Designing a nanobody against a medaka CARD protein

How does a binder grip a mostly helical surface that mixes oily and charged side chains? Oily groups favor burial, while charges pay for leaving water unless they find partners. That is the problem posed by this CARD domain-containing protein from Oryzias melastigma.

Target: FSAQNLREIRPKFIENVSDPTLKKLLLKLRQCEVITSNEEEKVRAPELKSERARILFDTVKNKGEKASSILMKSLQEEDEFCFDNLMLGIDQ

Starting nanobody: QVQLVESGGGLVQAGGSLRLSCAASRRLSDNFVVAWFRQAPGKEREFVAKIKWSDGSTTYGDSVKGRFTISRDKGKNTVYLQMDSLKPEDTAVYYCAALERSYSSDILRSSFYWGQGTQVTVSS

Backbone model:
Amino acid sequence: FSAQNLREIRPKFIENVSDPTLKKLLLKLRQCEVITSNEEEKVRAPELKSERARILFDTVKNKGEKASSILMKSLQEEDEFCFDNLMLGIDQ
Amino acid sequence: QVQLVESGGGLVQAGGSLRLSCAASRRLSDNFVVAWFRQAPGKEREFVAKIKWSDGSTTYGDSVKGRFTISRDKGKNTVYLQMDSLKPEDTAVYYCAALERSYSSDILRSSFYWGQGTQVTVSS
């Protein structure tokens, strides 16, 4: 899973991930201890879904490849349609 | 590694039909999704249709819904795009693509494979 793929995925994730999916991702990432409760609060604070998605993605990306893989695995499990579209470069 | 070879393109009159094929060089596993994209001169690449290799579930782009049908034949390792009610706006190079979604030592890996494309030209 290359750094080039993460750069291409980022804008589409921010724009296209649904709010219900974001909530499920936060729950999974807290359960796996990928993010701390402090980080979860920062993700939840903005009013805009796109800002919450941005903060979540960047928080996890900055923690490295394993954390990013857990995020993407969690997305695949919770919203396979969104995951496949992101990976194929499809706007939905 | 997977090689994808598209075929079946050509010239057709508006209202006509074509069937595109995308043959894979090896047996695809259930963790593949196969898609068709198209690109007309001077335009961005557009999603056409995708099919999940495992269960055959499909998704279509808005511009082709109801006119195009994607299908697959696991035995022939081939994906098809049946294009009906063709319009001049469907003129493009059509590309087959495959996404392999796999894991290696708990790290999610994904690989893309692209064909070289097949030209479809719809005359008015």

All structures and outcomes here are computed, by comparing predicted interfaces, and none is measured. Numbering runs sequentially along each chain, without antibody conventions. Each round alters the working design, the best so far. Swapped residues are the nanobody's, in CDR3 unless noted, and the partners they touch are the target's.

1. Problem: I107 grazes E65 and S69, L108 lies against M72, K73 and F83, and S110 brushes F83 and M87. What follows from I107→L, L108→G and S110→P?

Solution: Predicted affinity is much higher, and all three swaps are kept. L107 rests on S69, G108 has no lasting partner, and P110 settles against F83 and M87. Proline may stiffen the loop while covering oily surface, though no swap is tested alone.

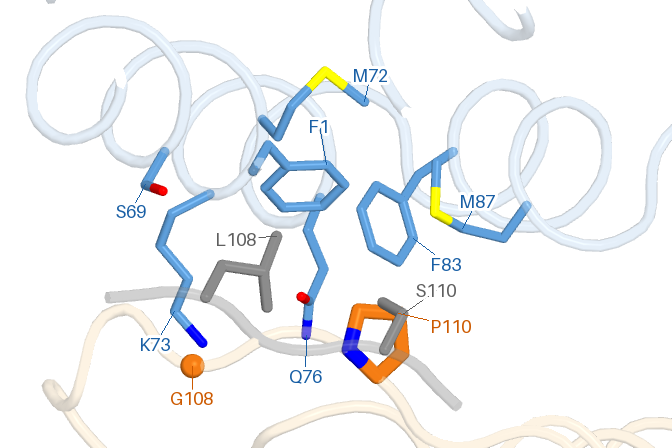
L108→G and S110→P near M72, K73, F83 and M87, with old side chains gray, new ones orange and target residues blue. Only one of the repeated predictions is pictured each time, with dashes for its possible hydrogen bonds; the text goes by what most predictions agree on, which may be fewer bonds.

2. Problem: R101 forms salt bridges with E80 and D84, R109 touches F1 and N5, and F112 covers M87 and L88. How do R101→D, R109→W and F112→L fare?

Solution: The variant ranks far worse. W109 also reaches I9 and M87, but L112 only skims its partners. D101 hydrogen-bonds to Q76 yet sits near E80 and D84, where repulsion probably hurts.

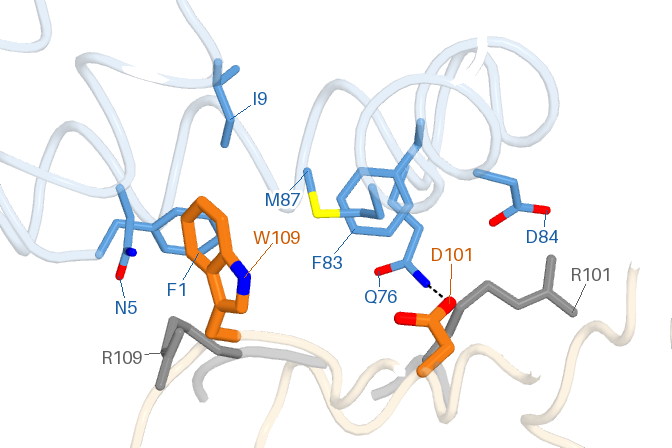
R101→D and R109→W with target F1, N5, Q76 and D84.

3. Problem: L99 sits against D84, M87 and L88, L107 against S69, and R109 against F1 and N5. What do L99→T, L107→G and R109→N do?

Solution: They rank far worse, with no reliable binding arrangement predicted. All three shorten side chains, so lost packing is a plausible cause.

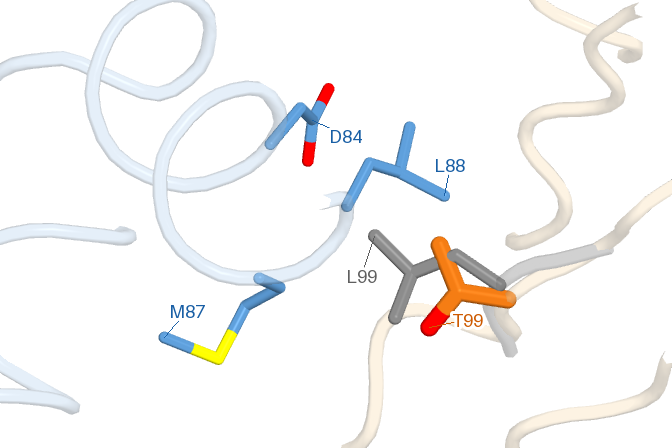
L99→T laid onto the earlier pose, beside D84, M87 and L88.

4. Problem: R109 lies along F1 and N5. What does R109→Y do alone?

Solution: Predicted affinity is higher, and Y109 joins the working design. It keeps the same partners, while the nanobody's L107 gains K73 and its F112 loses L88. A ring may suit F1, but the contacts offer no clear explanation.

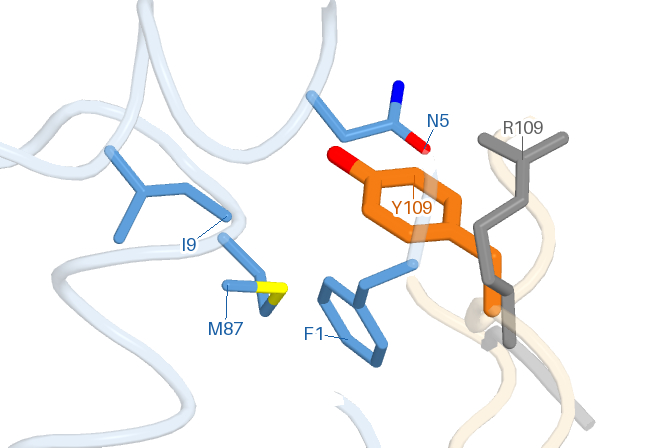
R109→Y with target F1, N5, I9 and M87.

5. Problem: V33 in CDR1 brushes D84 and L88, T59 in CDR2 touches F81, and R101 pairs with E80 and D84. What comes of V33→K, T59→W and R101→Y?

Solution: The ranking is far worse, and the complex cannot be modelled confidently. The larger residues at 33 and 59 may crowd the interface, but the blame cannot be divided.

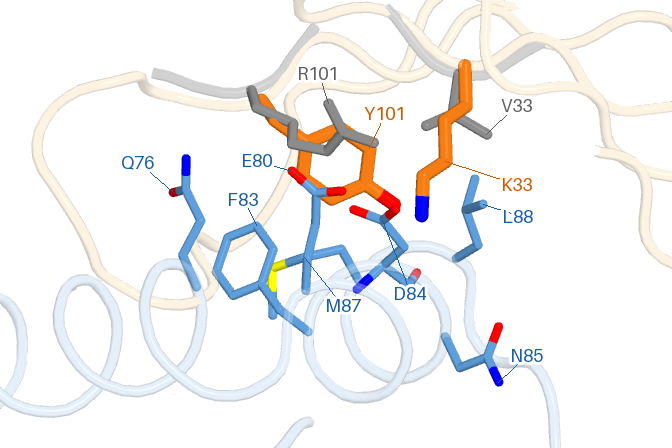
R101→Y and V33→K laid onto the earlier pose, near E80, D84 and L88.

6. Problem: S105 has no regular partner. What is the effect of S105→R?

Solution: Predicted affinity is essentially unchanged, so serine stays. R105 merely grazes K73 and probably remains mostly in water.

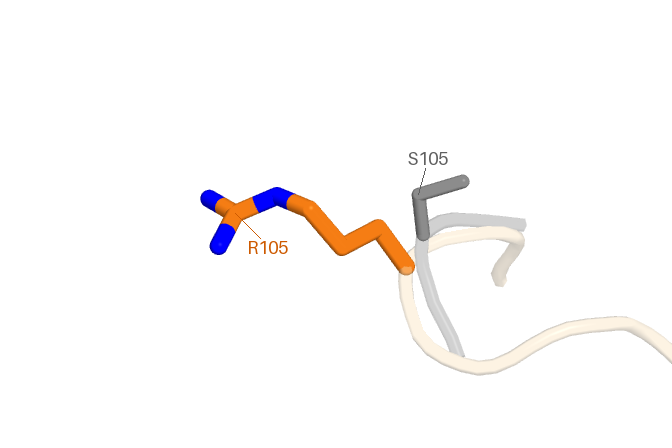
S105→R, with no target residue near enough to draw.

7. Problem: K52 in CDR2 pairs with E80, R101 pairs with E80 and D84, and Y103 skims K73. Where do K52→Y, R101→L and Y103→Q lead?

Solution: This design ranks far worse and has no dependable placement. Removing both positive charges likely leaves the acidic patch short of partners.

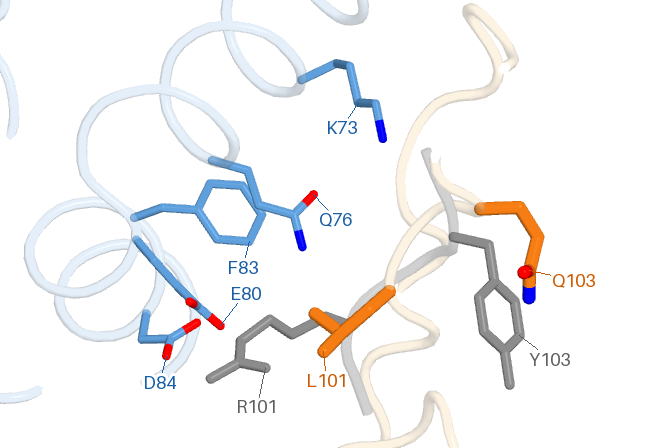
R101→L and Y103→Q near K73, E80 and D84.

8. Problem: S105 is free, G108 just reaches F1, and F112 rests on M87. What happens with S105→R, G108→F and F112→I?

Solution: The variant ranks better and becomes the working design. F108 nestles among F1, S69, M72, K73, Q76 and F83, I112 keeps M87, and R105 again only grazes K73. Since S105→R was neutral alone, the new ring is a likely contributor, though I112 may also help.

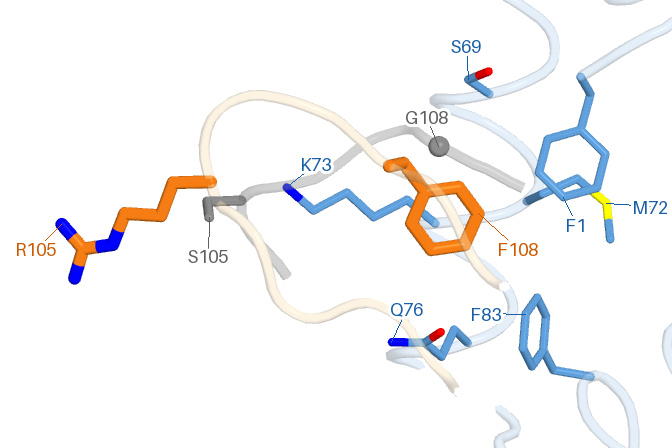
G108→F and S105→R with target F1, S69, M72, K73, Q76 and F83.

9. Problem: L99 touches D84, M87 and L88, F108 occupies the hollow by M72 and F83, and P110 meets F1, F83 and M87. What about L99→A, F108→V and P110→Y?

Solution: Predicted affinity is much lower, and the binding geometry is uncertain. Shrinking two side chains may leave gaps, while tyrosine may not fit in proline's place.

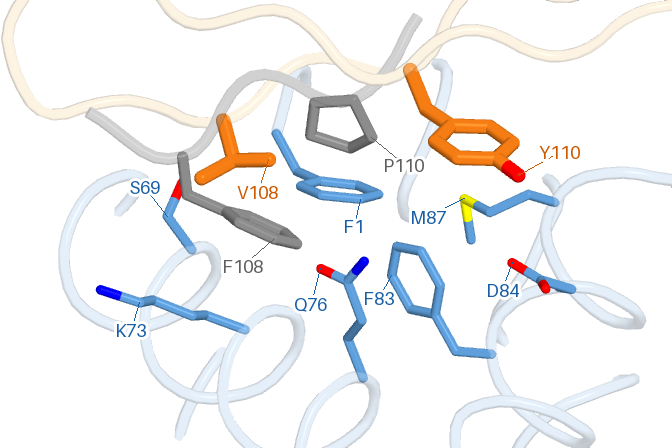
F108→V and P110→Y near F1, K73, F83 and M87.

10. Problem: L99 and I112 both contact M87, and S104 brushes K73. How do L99→G, S104→G and I112→T compare?

Solution: They rank far worse, without a trustworthy model of the complex. Less oily cover for M87 and a floppier loop could both contribute.

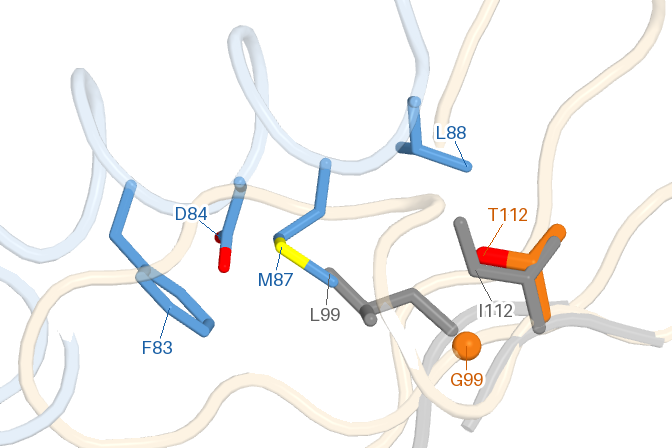
L99→G and I112→T laid onto the earlier pose, beside F83, D84, M87 and L88.

11. Problem: R101 touches Q76 and bridges to E80 and D84, while S104 and R105 skim K73. What results from R101→L, S104→A and R105→Y?

Solution: Predicted affinity is far lower. L101 lies on Q76 and F83, and A104 and Y105 find no stable partners. Leucine cannot bond to the acids, and a new salt bridge from the nanobody's K50 to D84 apparently fails to compensate.

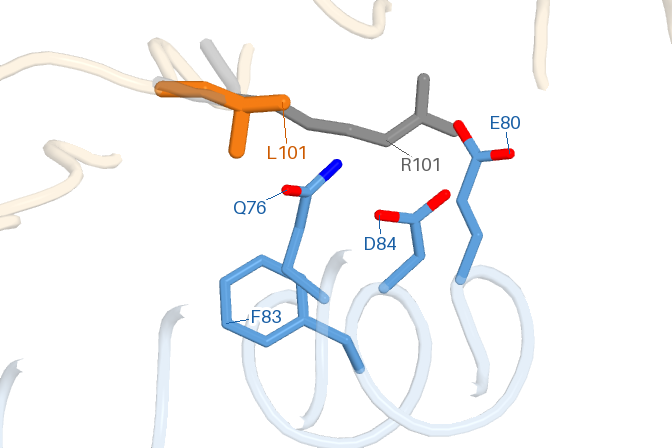
R101→L with target Q76, E80, F83 and D84.

12. Problem: R101 pairs with E80 and D84, the S102 backbone hydrogen-bonds to Q76, and F108 sits in its hollow. What do R101→P, S102→W and F108→I bring?

Solution: The result ranks far worse. I108 keeps the ring's neighbors, but P101 hardly reaches Q76 and W102 holds nothing. The lost polar bonds are the likelier cause.

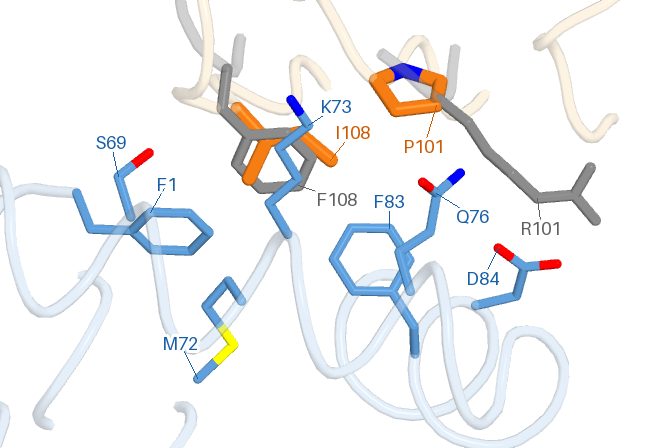
F108→I and R101→P near M72, Q76, F83 and D84.

13. Problem: A35 in CDR1 grazes L88, R101 pairs with E80 and D84, and Y109 now lacks a consistent partner. How do A35→G, R101→Y and Y109→R fare?

Solution: Predicted affinity is higher, and all three carry forward. G35 makes no lasting contact. Y101 lies against Q76 and F83 and hydrogen-bonds to E80 and D84, R109 forms a salt bridge with E65, and the nanobody's K52 gains one with D84. Tyrosine seems to serve both oily and acidic neighbors, which suggests that round 5 suffered from its other swaps or its different loop.

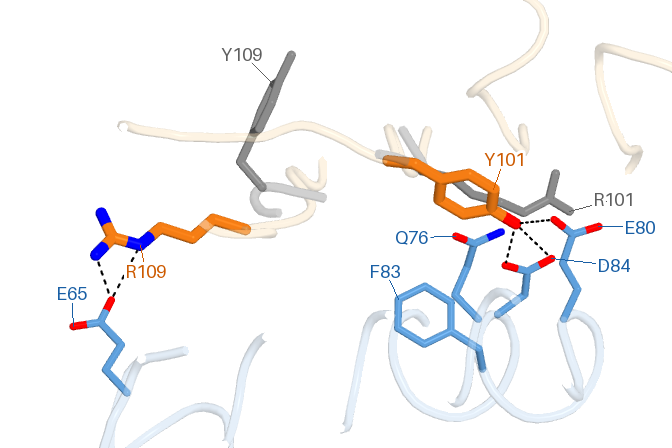
R101→Y and Y109→R with target E65, Q76, E80, F83 and D84.

14. Problem: Y101 bonds to E80 and D84, Y103 bonds to K73, and F108 covers M72 and F83. What follows from Y101→R, Y103→F and F108→G?

Solution: This variant ranks worse. R101 restores its salt bridges, and F103 moves onto F1, M72, K73 and F83, much of the space that G108 leaves. That substitute ring may soften the loss, but the K73 hydrogen bond goes, as do the nanobody's bridges from K52 to D84 and R109 to E65.

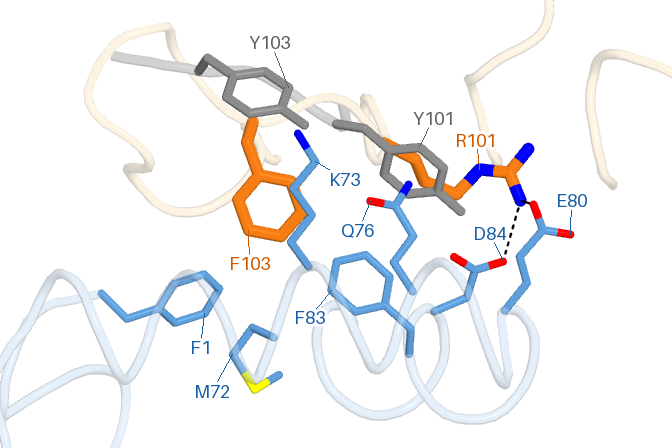
Y101→R and Y103→F near M72, K73, E80, F83 and D84.

15. Problem: Y101, F108 and P110 all touch F83. What is the effect of Y101→R, F108→L and P110→Y?

Solution: Predicted affinity is much lower, and no placement is convincing. Arginine at 101 and leucine at 108 appeared in earlier working designs, so suspicion falls on P110→Y, shared with round 9 but never tested alone.

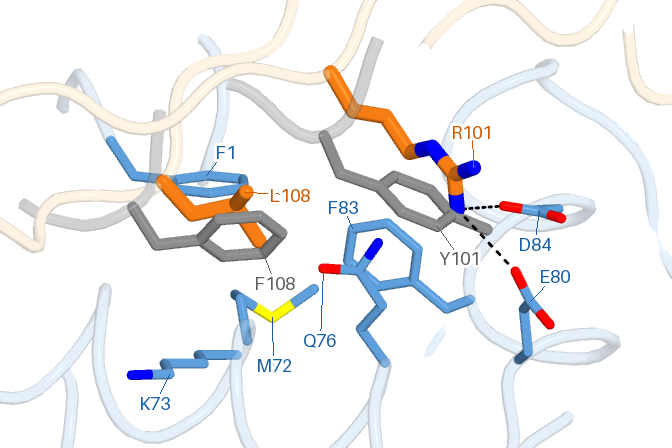
F108→L and Y101→R near M72, E80, F83 and D84.

16. Problem: V33 in CDR1 skims D84 and L88, Y103 bonds to K73, and I112 touches M87. What comes of V33→I, Y103→R and I112→V?

Solution: The design ranks far worse. I33 meets D84 and V112 keeps M87, but R103 has no settled partner, perhaps because K73 repels it. The nanobody also loses K52's bridge to D84 and F108's backbone bond to S69.

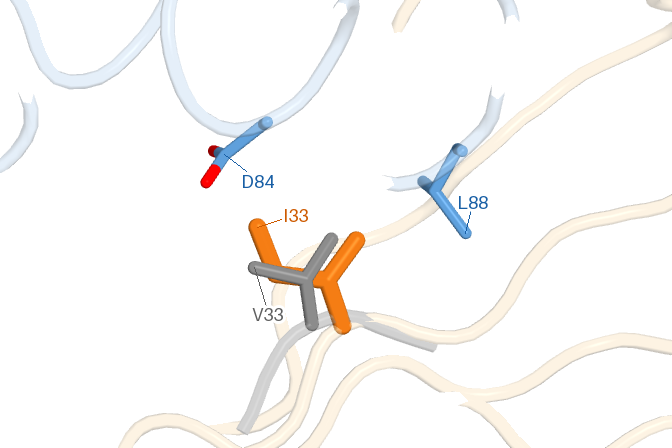
V33→I beside target D84 and L88.

The best design comes from round 13. It ranks far better than the start and has a confidently predicted interface.

Final nanobody: QVQLVESGGGLVQAGGSLRLSCAASRRLSDNFVVGWFRQAPGKEREFVAKIKWSDGSTTYGDSVKGRFTISRDKGKNTVYLQMDSLKPEDTAVYYCAALEYSYSRDLFRPSIYWGQGTQVTVSS

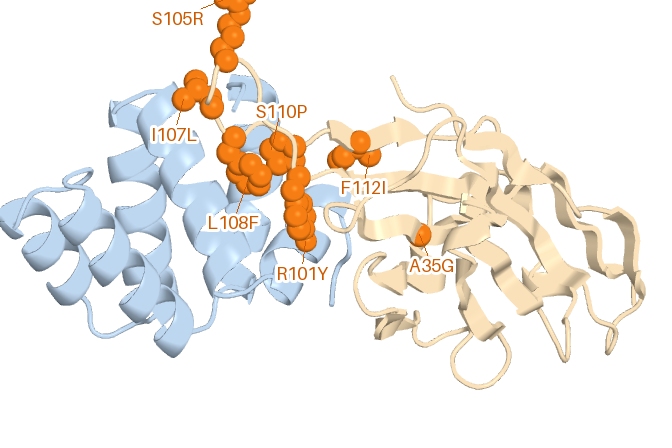
The final complex, target pale blue and nanobody pale orange, with side chains that differ from the start as orange spheres.

What does this target want? Mostly on the evidence of combined swaps, the predictions favor oily cover for its M72, F83, M87 and L88, supplied by leucine at nanobody position 99, phenylalanine at 108, proline at 110 and isoleucine at 112. The target's E80 and D84 favor hydrogen-bond donors or positive charges, here tyrosine at 101 and lysine at 52. Tyrosine at 103 suits the target's K73, and arginine at 109 can reach its E65, although tyrosine there did better in an earlier loop. The nanobody's F37, F47 and K50, never varied, rest on the target's I90.

The predictions argue against an acidic or purely oily residue at nanobody position 101, a smaller one at 99, tyrosine at 110, and arginine at 103.